Biochemist: The target is a secretion system C-terminal sorting domain-containing protein from a Bacteroidales bacterium, possibly just one domain of it. The binder is a nanobody, numbered sequentially along its chain, as is the target.

Target sequence: MAKLYQNSPNPFKTETKIRFEIPQLVNSARLYICNMTGTLLKSIAINQRGPGNVIINANEFNSGMYLYSLVNDGKIIDTKQMLLTE

Starting nanobody: QVKLQESGGGLVQPGGSLRLSCASSVPLSRLLRMGWYRQAPGKQRELVAGITTVGITNYADSVKGRFTISRDDAKNTVFLQMNSLTTEDTAVYYCNAAQLGASGLSHYWGQGTQVTVSS

In silico complex, binder last:
């Protein structure tokens, strides 16, 4: 069963880890990072199946709140929020 | 395909209220964000209010404190409560949905509903 976990640490200052679980039969998996107005900021292809994670560095974004969504085979699995502090 | 149907527009006097509805053909949980935009004659379409799938809202400065966006996931519907209306609020109001898919972000628009604030 696909799962998206809350990032840790949250809030974060330097980096944060986003963990997920992606079933073996999923053909396409992506993690998207968007701002609060729904603008797409980053798209990350996920080639790993089963448990996995990505690391997000604070230097890629300004301080603020962001959404991240796991999308498997074109469908949103879950969306969570994360807070980047200075 | 996401289909959006607006309703609730009409003619209202200054100081009055209206509630707009936007019904989605898909569950709101499959959409990253829904929002209301408006376009007055001769002007560009502008954001009025938005709500994300996690419940976070944002508003244009011109409507803060007067308009409230909300969602009802069981009815696949997003609402815009508009209070203390003025003639400056006269416009066609459009519902928008942002959907994340395999190819990134796609936007879908309703046909619009006319709001006219006039004495």
């Amino acid at each position: 069963m696909a799962k998206l976990y809350q990032n840790s640490p949250n809030p974060f200052k330097t980096e944060t880890k986003i963990r997920f679980e992606i079933p073996q039969l999923v053909n396409s998996a992506r993690l998207y990072i968007c701002n609060m107005t729904g603008t797409l900021l980053k798209s990350i292809a996920i080639n790993q199946r089963g448990p996995g994670n990505v690391i997000i560095n604070a230097n890629e974004f300004n301080s603020g709140m962001y959404l991240y969504s796991l999308v498997n085979d074109g469908k949103i699995i879950d969306t969570k929020q994360m807070l980047l502090t200075e | 395909q996401v289909k959006l149907q607006e309703s609730g527009g009409g003619l209202v006097q200054p100081g009055g209220s209206l509630r707009l509805s936007c019904a989605s053909s898909v569950p709101l949980s499959r959409l990253l964000r829904m929002g209301w935009y408006r376009q007055a004659p001769g002007k560009q379409r502008e954001l009025v209010a938005g709500i994300t799938t996690v419940g976070i809202t944002n508003y244009a400065d011109s409507v803060k404190g007067r308009f409230t966006i909300s969602r009802d996931d069981a009815k696949n519907t997003v609402f815009l409560q508009m209070n203390s209306l003025t003639t400056e609020d006269t416009a066609v109001y459009y519902c928008n949905a942002a959907q994340l898919g395999a190819s990134g972000l796609s936007h879908y628009w309703g046909q619009g509903t006319q709001v006219t604030v006039s004495s």

Where is the site?

Structural biologist: It spans target strands carrying Y32, C34, L67, V71, I76 and T79 to Q81, plus loops that include M36 to L40 and D73. All the structures and binding effects we discuss are computed, and none is measured. Each round is compared with the current lead, initially the starting nanobody.

Biochemist: Take T53Y+A102S. The binder's T53, in CDR2, rests on target T79, and A102, in CDR3, makes a backbone hydrogen bond to target Y32. Is this predicted to be a better binder?

Structural biologist: No, a much poorer one, with no reliable pose. Tyrosine may be too bulky at 53, but I can't separate the two swaps.

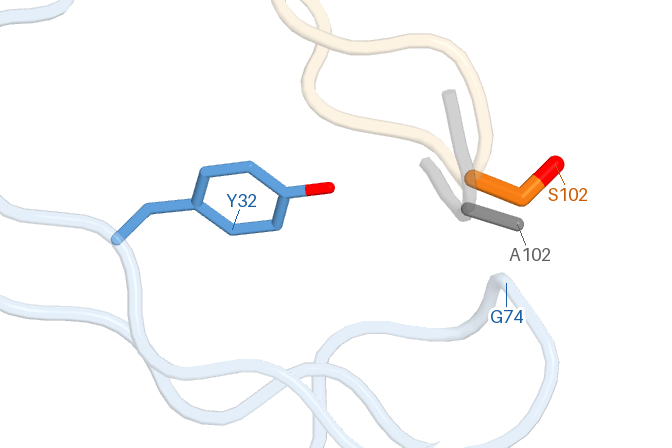
A102S near target Y32 and G74, with the old side chain gray, the new one orange and target residues blue. Here and below, any dashes link polar atoms that lie close in one sampled model; a bond that most other predictions lack is treated as absent in the text.

Biochemist: The binder's I56, in CDR2, lies against target M36 and Q81, while G101, in CDR3, hydrogen-bonds through its backbone to target Y32. What happens to predicted binding with I56Q+G101Y?

Structural biologist: It gets far weaker, and the model can't place the nanobody confidently. Losing a hydrophobic contact could be responsible, as could losing glycine's backbone freedom.

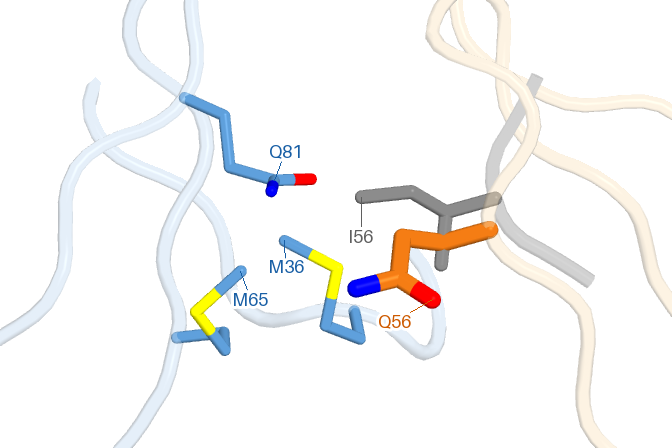
I56Q with target M36, M65 and Q81.

Biochemist: The binder's R30, in CDR1, only grazes target I76. Is R30S expected to bind worse?

Structural biologist: Yes, it is worse, and its pose is uncertain. So faint a contact doesn't explain the loss.

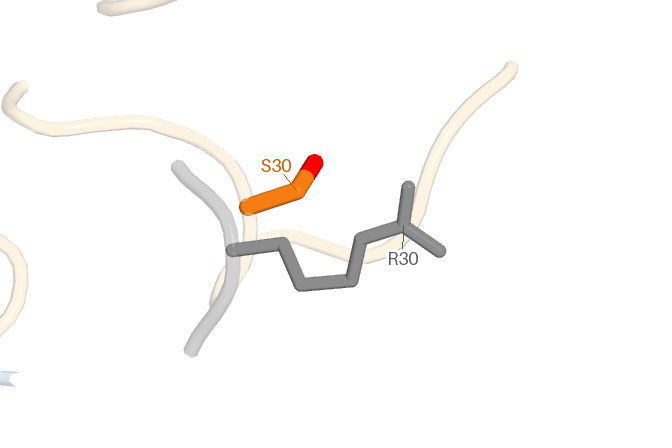
R30S, with no target residue near enough to be drawn.

Biochemist: Also in CDR1, the binder's L32 sits on target C34 and L67. Does L32V make a better binder in the model?

Structural biologist: No, a far poorer one, without a dependable pose. Valine is shorter and branches next to the backbone, so it probably can't fill this hydrophobic patch as leucine does.

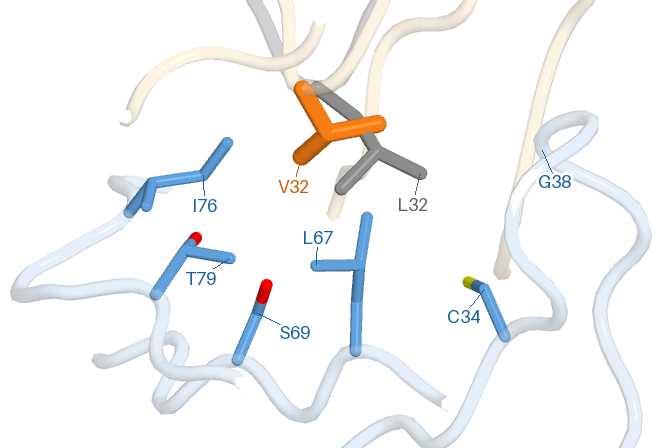
L32V with target C34, L67, S69 and I76.

Biochemist: The binder's G101 and A102 both make backbone hydrogen bonds to target Y32. What do the predictions say for G101L+A102R?

Structural biologist: Binding gets much weaker, and no convincing pose emerges. Replacing glycine may distort the loop, though neither swap is tested alone.

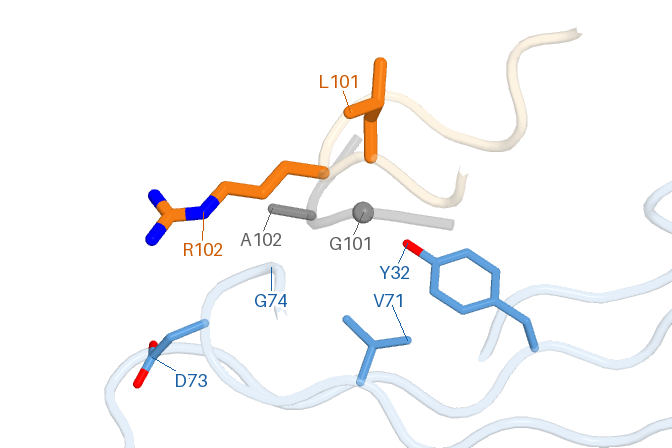
G101L+A102R with target Y32, V71, D73 and G74.

Biochemist: L32M+G101L changes the binder's leucine on target C34 and L67, and the glycine bonded to target Y32. Is its predicted binding worse?

Structural biologist: Yes, and again the placement is unclear. Every pair replacing G101 has lost ground, which suggests glycine suits the loop, but methionine may also fit less snugly than leucine.

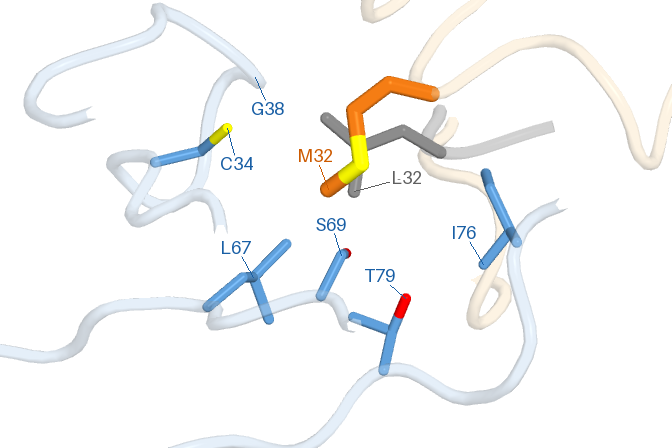
L32M with target C34, L67, S69 and I76.

Biochemist: In CDR3, the binder's L100 nestles against target Y32, C34 and I76, near A102 and its backbone bond to Y32. Is L100V+A102Y expected to beat the current lead?

Structural biologist: No, it's a poorer binder. V100 keeps target Y32 and I76 but trades C34 for V71. Y102 lies against target S28, D73 and G74 and hydrogen-bonds to the D73 backbone, while its bond to Y32 disappears. The new contacts apparently don't repay what is lost.

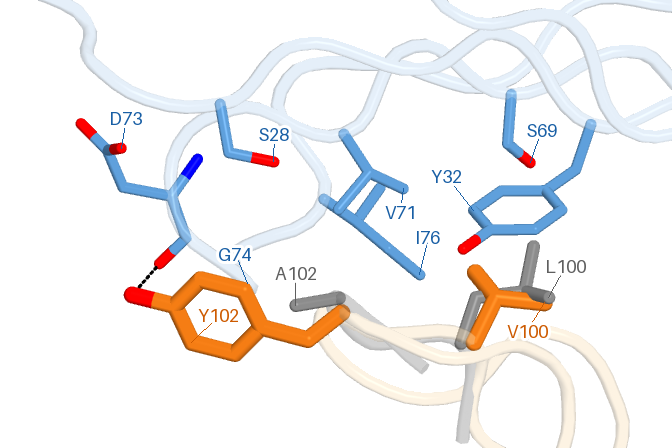
L100V+A102Y with target S28, Y32, V71, D73, G74 and I76.

Biochemist: The binder's R33, in CDR1, leans on target T37, and S103, in CDR3, just brushes target Y32. How does modelled binding respond to R33Y+S103N?

Structural biologist: It weakens. Y33 covers target M36, T37 and G38, while N103 has no lasting contact. The binder's L100 also reaches target V71, and its H107 hydrogen-bonds to the target's G38 backbone. These gains leave the decline unexplained.

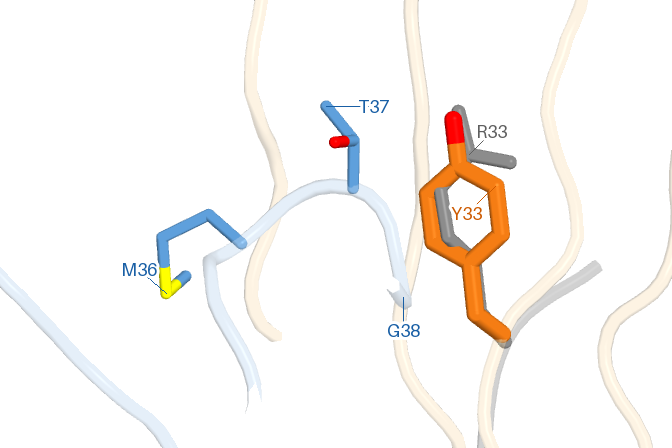
R33Y with target M36, T37 and G38.

Biochemist: The binder's L31, in CDR1, hardly meets target I76. Is L31Y computed to bind worse?

Structural biologist: Yes, it is worse, with no trustworthy pose. The contacts say little here; perhaps leucine supports the shape of CDR1.

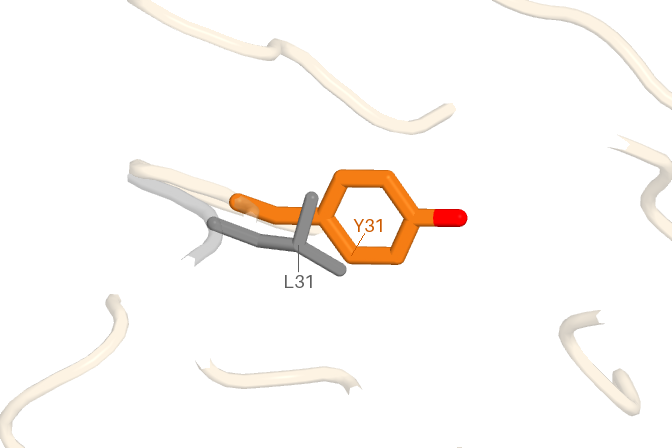
L31Y, with no target residue close enough to appear.

Biochemist: L32F+V54T replaces the binder's leucine on target C34 and L67, and its CDR2 valine on target T79. Is that a better binder by prediction?

Structural biologist: No, a poorer one. F32 touches target C34, S69 and I76, leaving L67, and T54 moves to target D78. The binder's T53 shifts from T79 to I76, its I56 shifts from M36 to L67, and its A102 loses the bond to Y32. Binder Y37 gains a hydrogen bond to the target's T37 backbone. The larger ring or the more polar threonine may be pushing the nanobody into a less favorable seat.

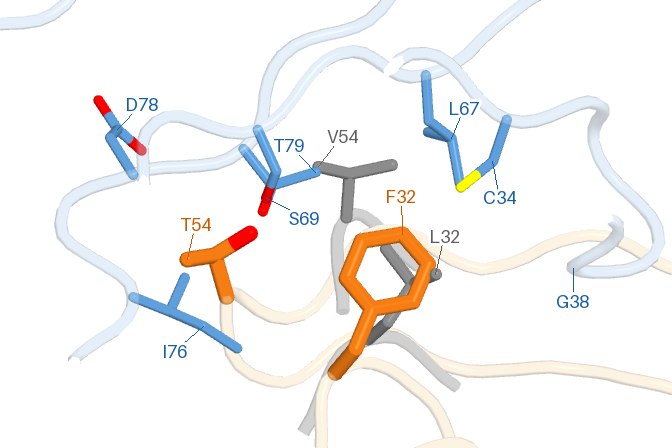
L32F+V54T with target C34, L67, S69, I76, D78 and T79.

Biochemist: The binder's N58, in CDR2, skims target M36 and T37. What should we expect for binding with N58V?

Structural biologist: It is predicted to get much weaker, and the pose is unresolved. Those light contacts don't account for it, though valine lacks the amide that could hydrogen-bond to this target loop.

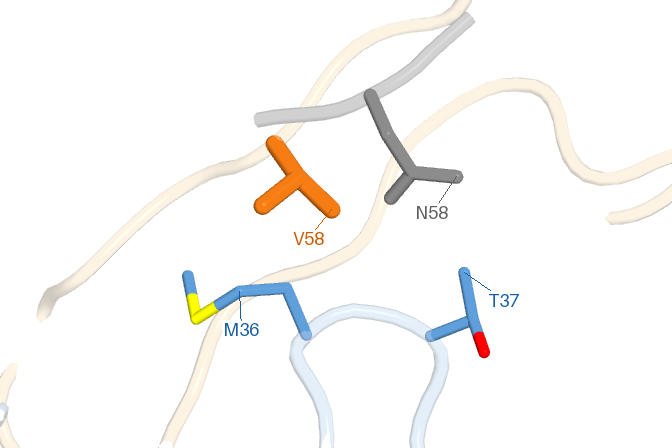
N58V with target M36 and T37.

Biochemist: The binder's V54 rests on target T79. Is V54I worse in the predictions?

Structural biologist: No, it is better, and becomes the current lead. I54 keeps target T79 and extends to L67, K80 and Q81. Its extra carbon probably fills space along the strands without burying anything polar.

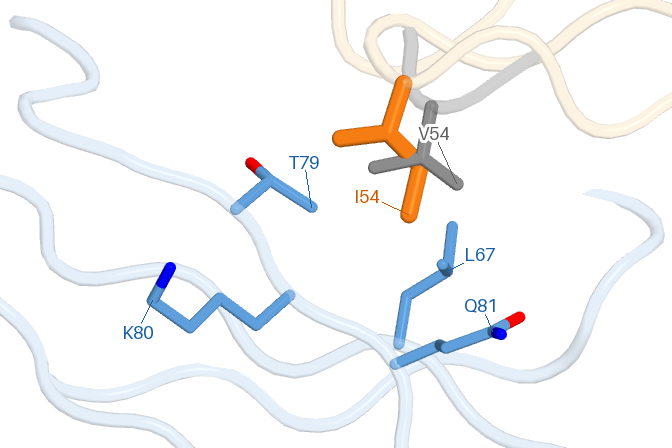
V54I with target L67, T79, K80 and Q81.

Biochemist: Now I54D, at the binder's isoleucine on target L67 and T79 to Q81. Is it modelled as a better binder?

Structural biologist: No, a far poorer one, and it has no settled pose. Aspartate likely forfeits hydrophobic packing and brings a charge that is costly to bury.

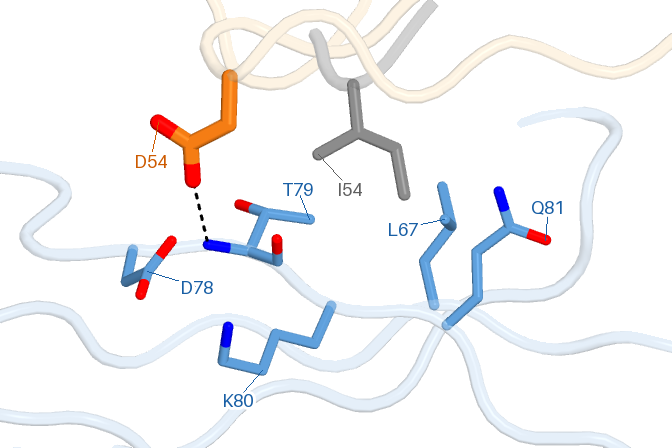
I54D with target L67, D78, T79, K80 and Q81.

Biochemist: In the current lead, R33 lies on target T37 and hydrogen-bonds to the M36 backbone. The binder's H107, in CDR3, only grazes target G38. What happens to computed binding with R33M+H107R?

Structural biologist: It improves, so both swaps carry forward. M33 gives up the hydrogen bond and lies against target T37 and G38, while R107 hydrogen-bonds to the backbone of both. The binder's L105 loses touch with target T39. Arginine is a long hydrogen-bond donor well suited to exposed carbonyls, but either swap could be driving the gain.

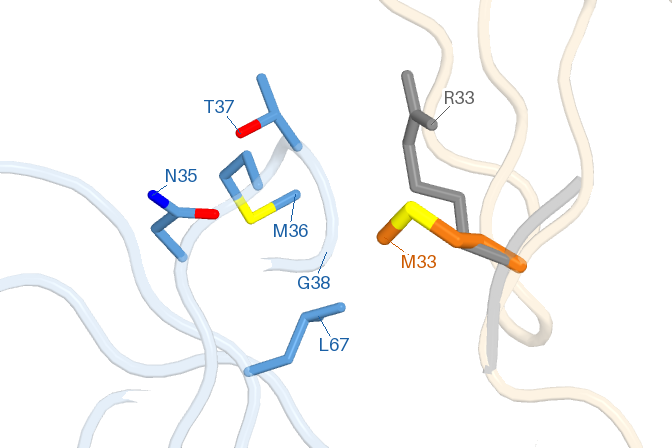
R33M with target N35, M36, T37 and G38.

Biochemist: T53I+A102R changes the binder's threonine on target T79 and the alanine whose backbone bonds to target Y32. Is it expected to bind worse?

Structural biologist: No, it is better, and this is now the current lead. I53 spans target I76 and T79. R102 keeps the Y32 bond and lies against target D73, forming a salt bridge, and the binder's L100 gains target V71. Added hydrophobic packing and charge pairing could both help. A102R also appeared in the much weaker G101L pair, which casts more suspicion on replacing that glycine.

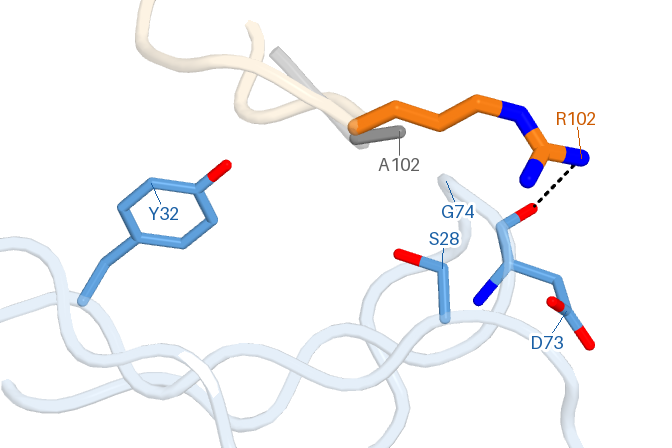
A102R with target S28, Y32, D73 and G74.

Biochemist: The binder's I54 now sits on target L67 and T79. Does I54R give a better binder in the model?

Structural biologist: No, a poorer one. R54 forms a salt bridge with target D78, lies on T79 and hydrogen-bonds to its backbone. However, it leaves L67 and comes near the target's positive K80. Lost hydrophobic packing and repulsion probably outweigh the new bonds.

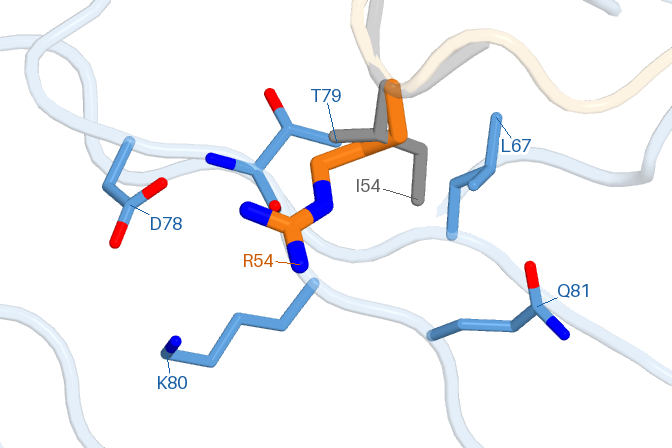
I54R with target L67, D78, T79, K80 and Q81.

Biochemist: In CDR3, the binder's L100 contacts target Y32, V71 and I76, and L105 contacts target L40. What does L100M+L105M do to predicted binding?

Structural biologist: Binding gets weaker. M100 keeps target Y32 and I76 but loses V71, while M105 keeps L40 and adds G38. Flexible methionine may fit less snugly than branched leucine at either position.

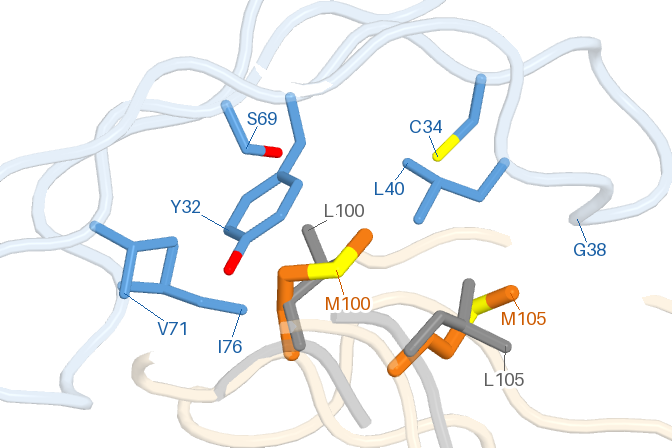
L100M+L105M with target Y32, G38, L40, V71 and I76.

Biochemist: The binder's I56 lies against target M36 and Q81. Is I56V computed to be worse?

Structural biologist: No, it is about equivalent, and the current lead stays. V56 retains target M36 and drops Q81, suggesting that the Q81 contact adds little.

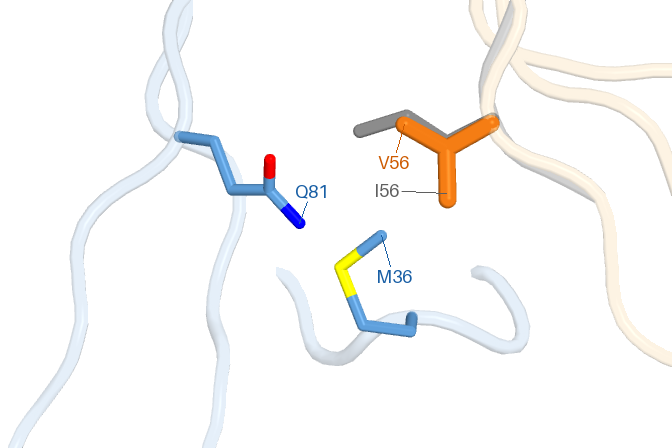
I56V with target M36 and Q81.

Biochemist: The binder's G104, in CDR3, makes a backbone hydrogen bond to target Y32. Is G104S predicted to be a better binder?

Structural biologist: No, they're on par, so the swap isn't kept. S104 preserves that bond, and the binder's S103 gains a backbone bond to Y32 with no evident benefit. There seems to be room for a small side chain.

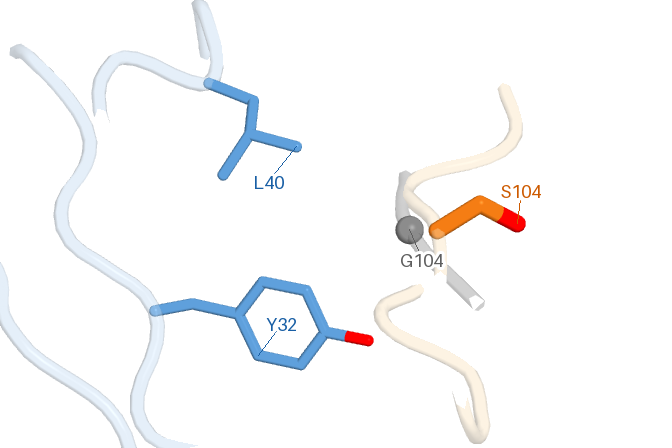
G104S with target Y32 and L40.

Biochemist: Which design comes out best overall?

Structural biologist: The one carrying R33M+T53I+V54I+A102R+H107R. It is predicted to bind far better than the start, with a confidently modelled interface.

Final nanobody: QVKLQESGGGLVQPGGSLRLSCASSVPLSRLLMMGWYRQAPGKQRELVAGITIIGITNYADSVKGRFTISRDDAKNTVFLQMNSLTTEDTAVYYCNAAQLGRSGLSRYWGQGTQVTVSS

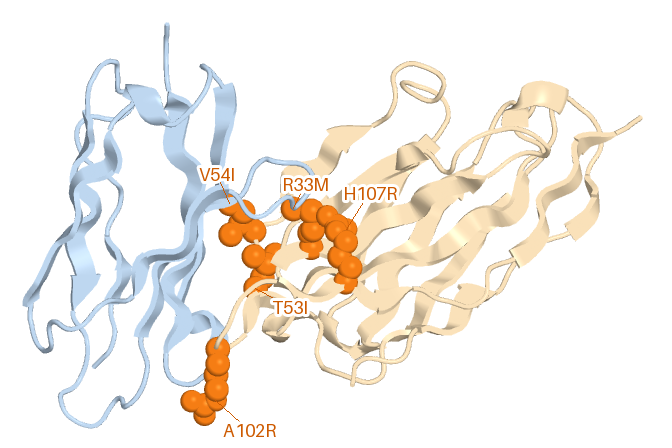
The whole final complex, with the target pale blue, the binder pale orange and side chains that differ from the start as orange spheres.

Biochemist: So what does this target want from a binder?

Structural biologist: The predictions favor branched hydrophobic side chains on the target's strands: binder L32 on C34 and L67, I53 and I54 across L67, I76 and T79, and L100 on Y32, V71 and I76. Isoleucine or valine at binder 56 covers target M36, while M33 and L105 rest on the same target loop.

Around that core, they favor specific polar partners. The binder's backbone at 101, 102 and 104 bonds to target Y32, R102 pairs with target D73, and N58 and R107 bond to the target backbone from M36 to G38. The support for M33, I53, R102 and R107 comes only from paired swaps.

They argue against shortening the binder's L32, putting a charge at 54 or removing the amide at 58, and less directly against replacing G101 or L100. Lightly touching residues such as the binder's R30 and L31 can still matter, and extra contacts alone don't ensure better predicted binding.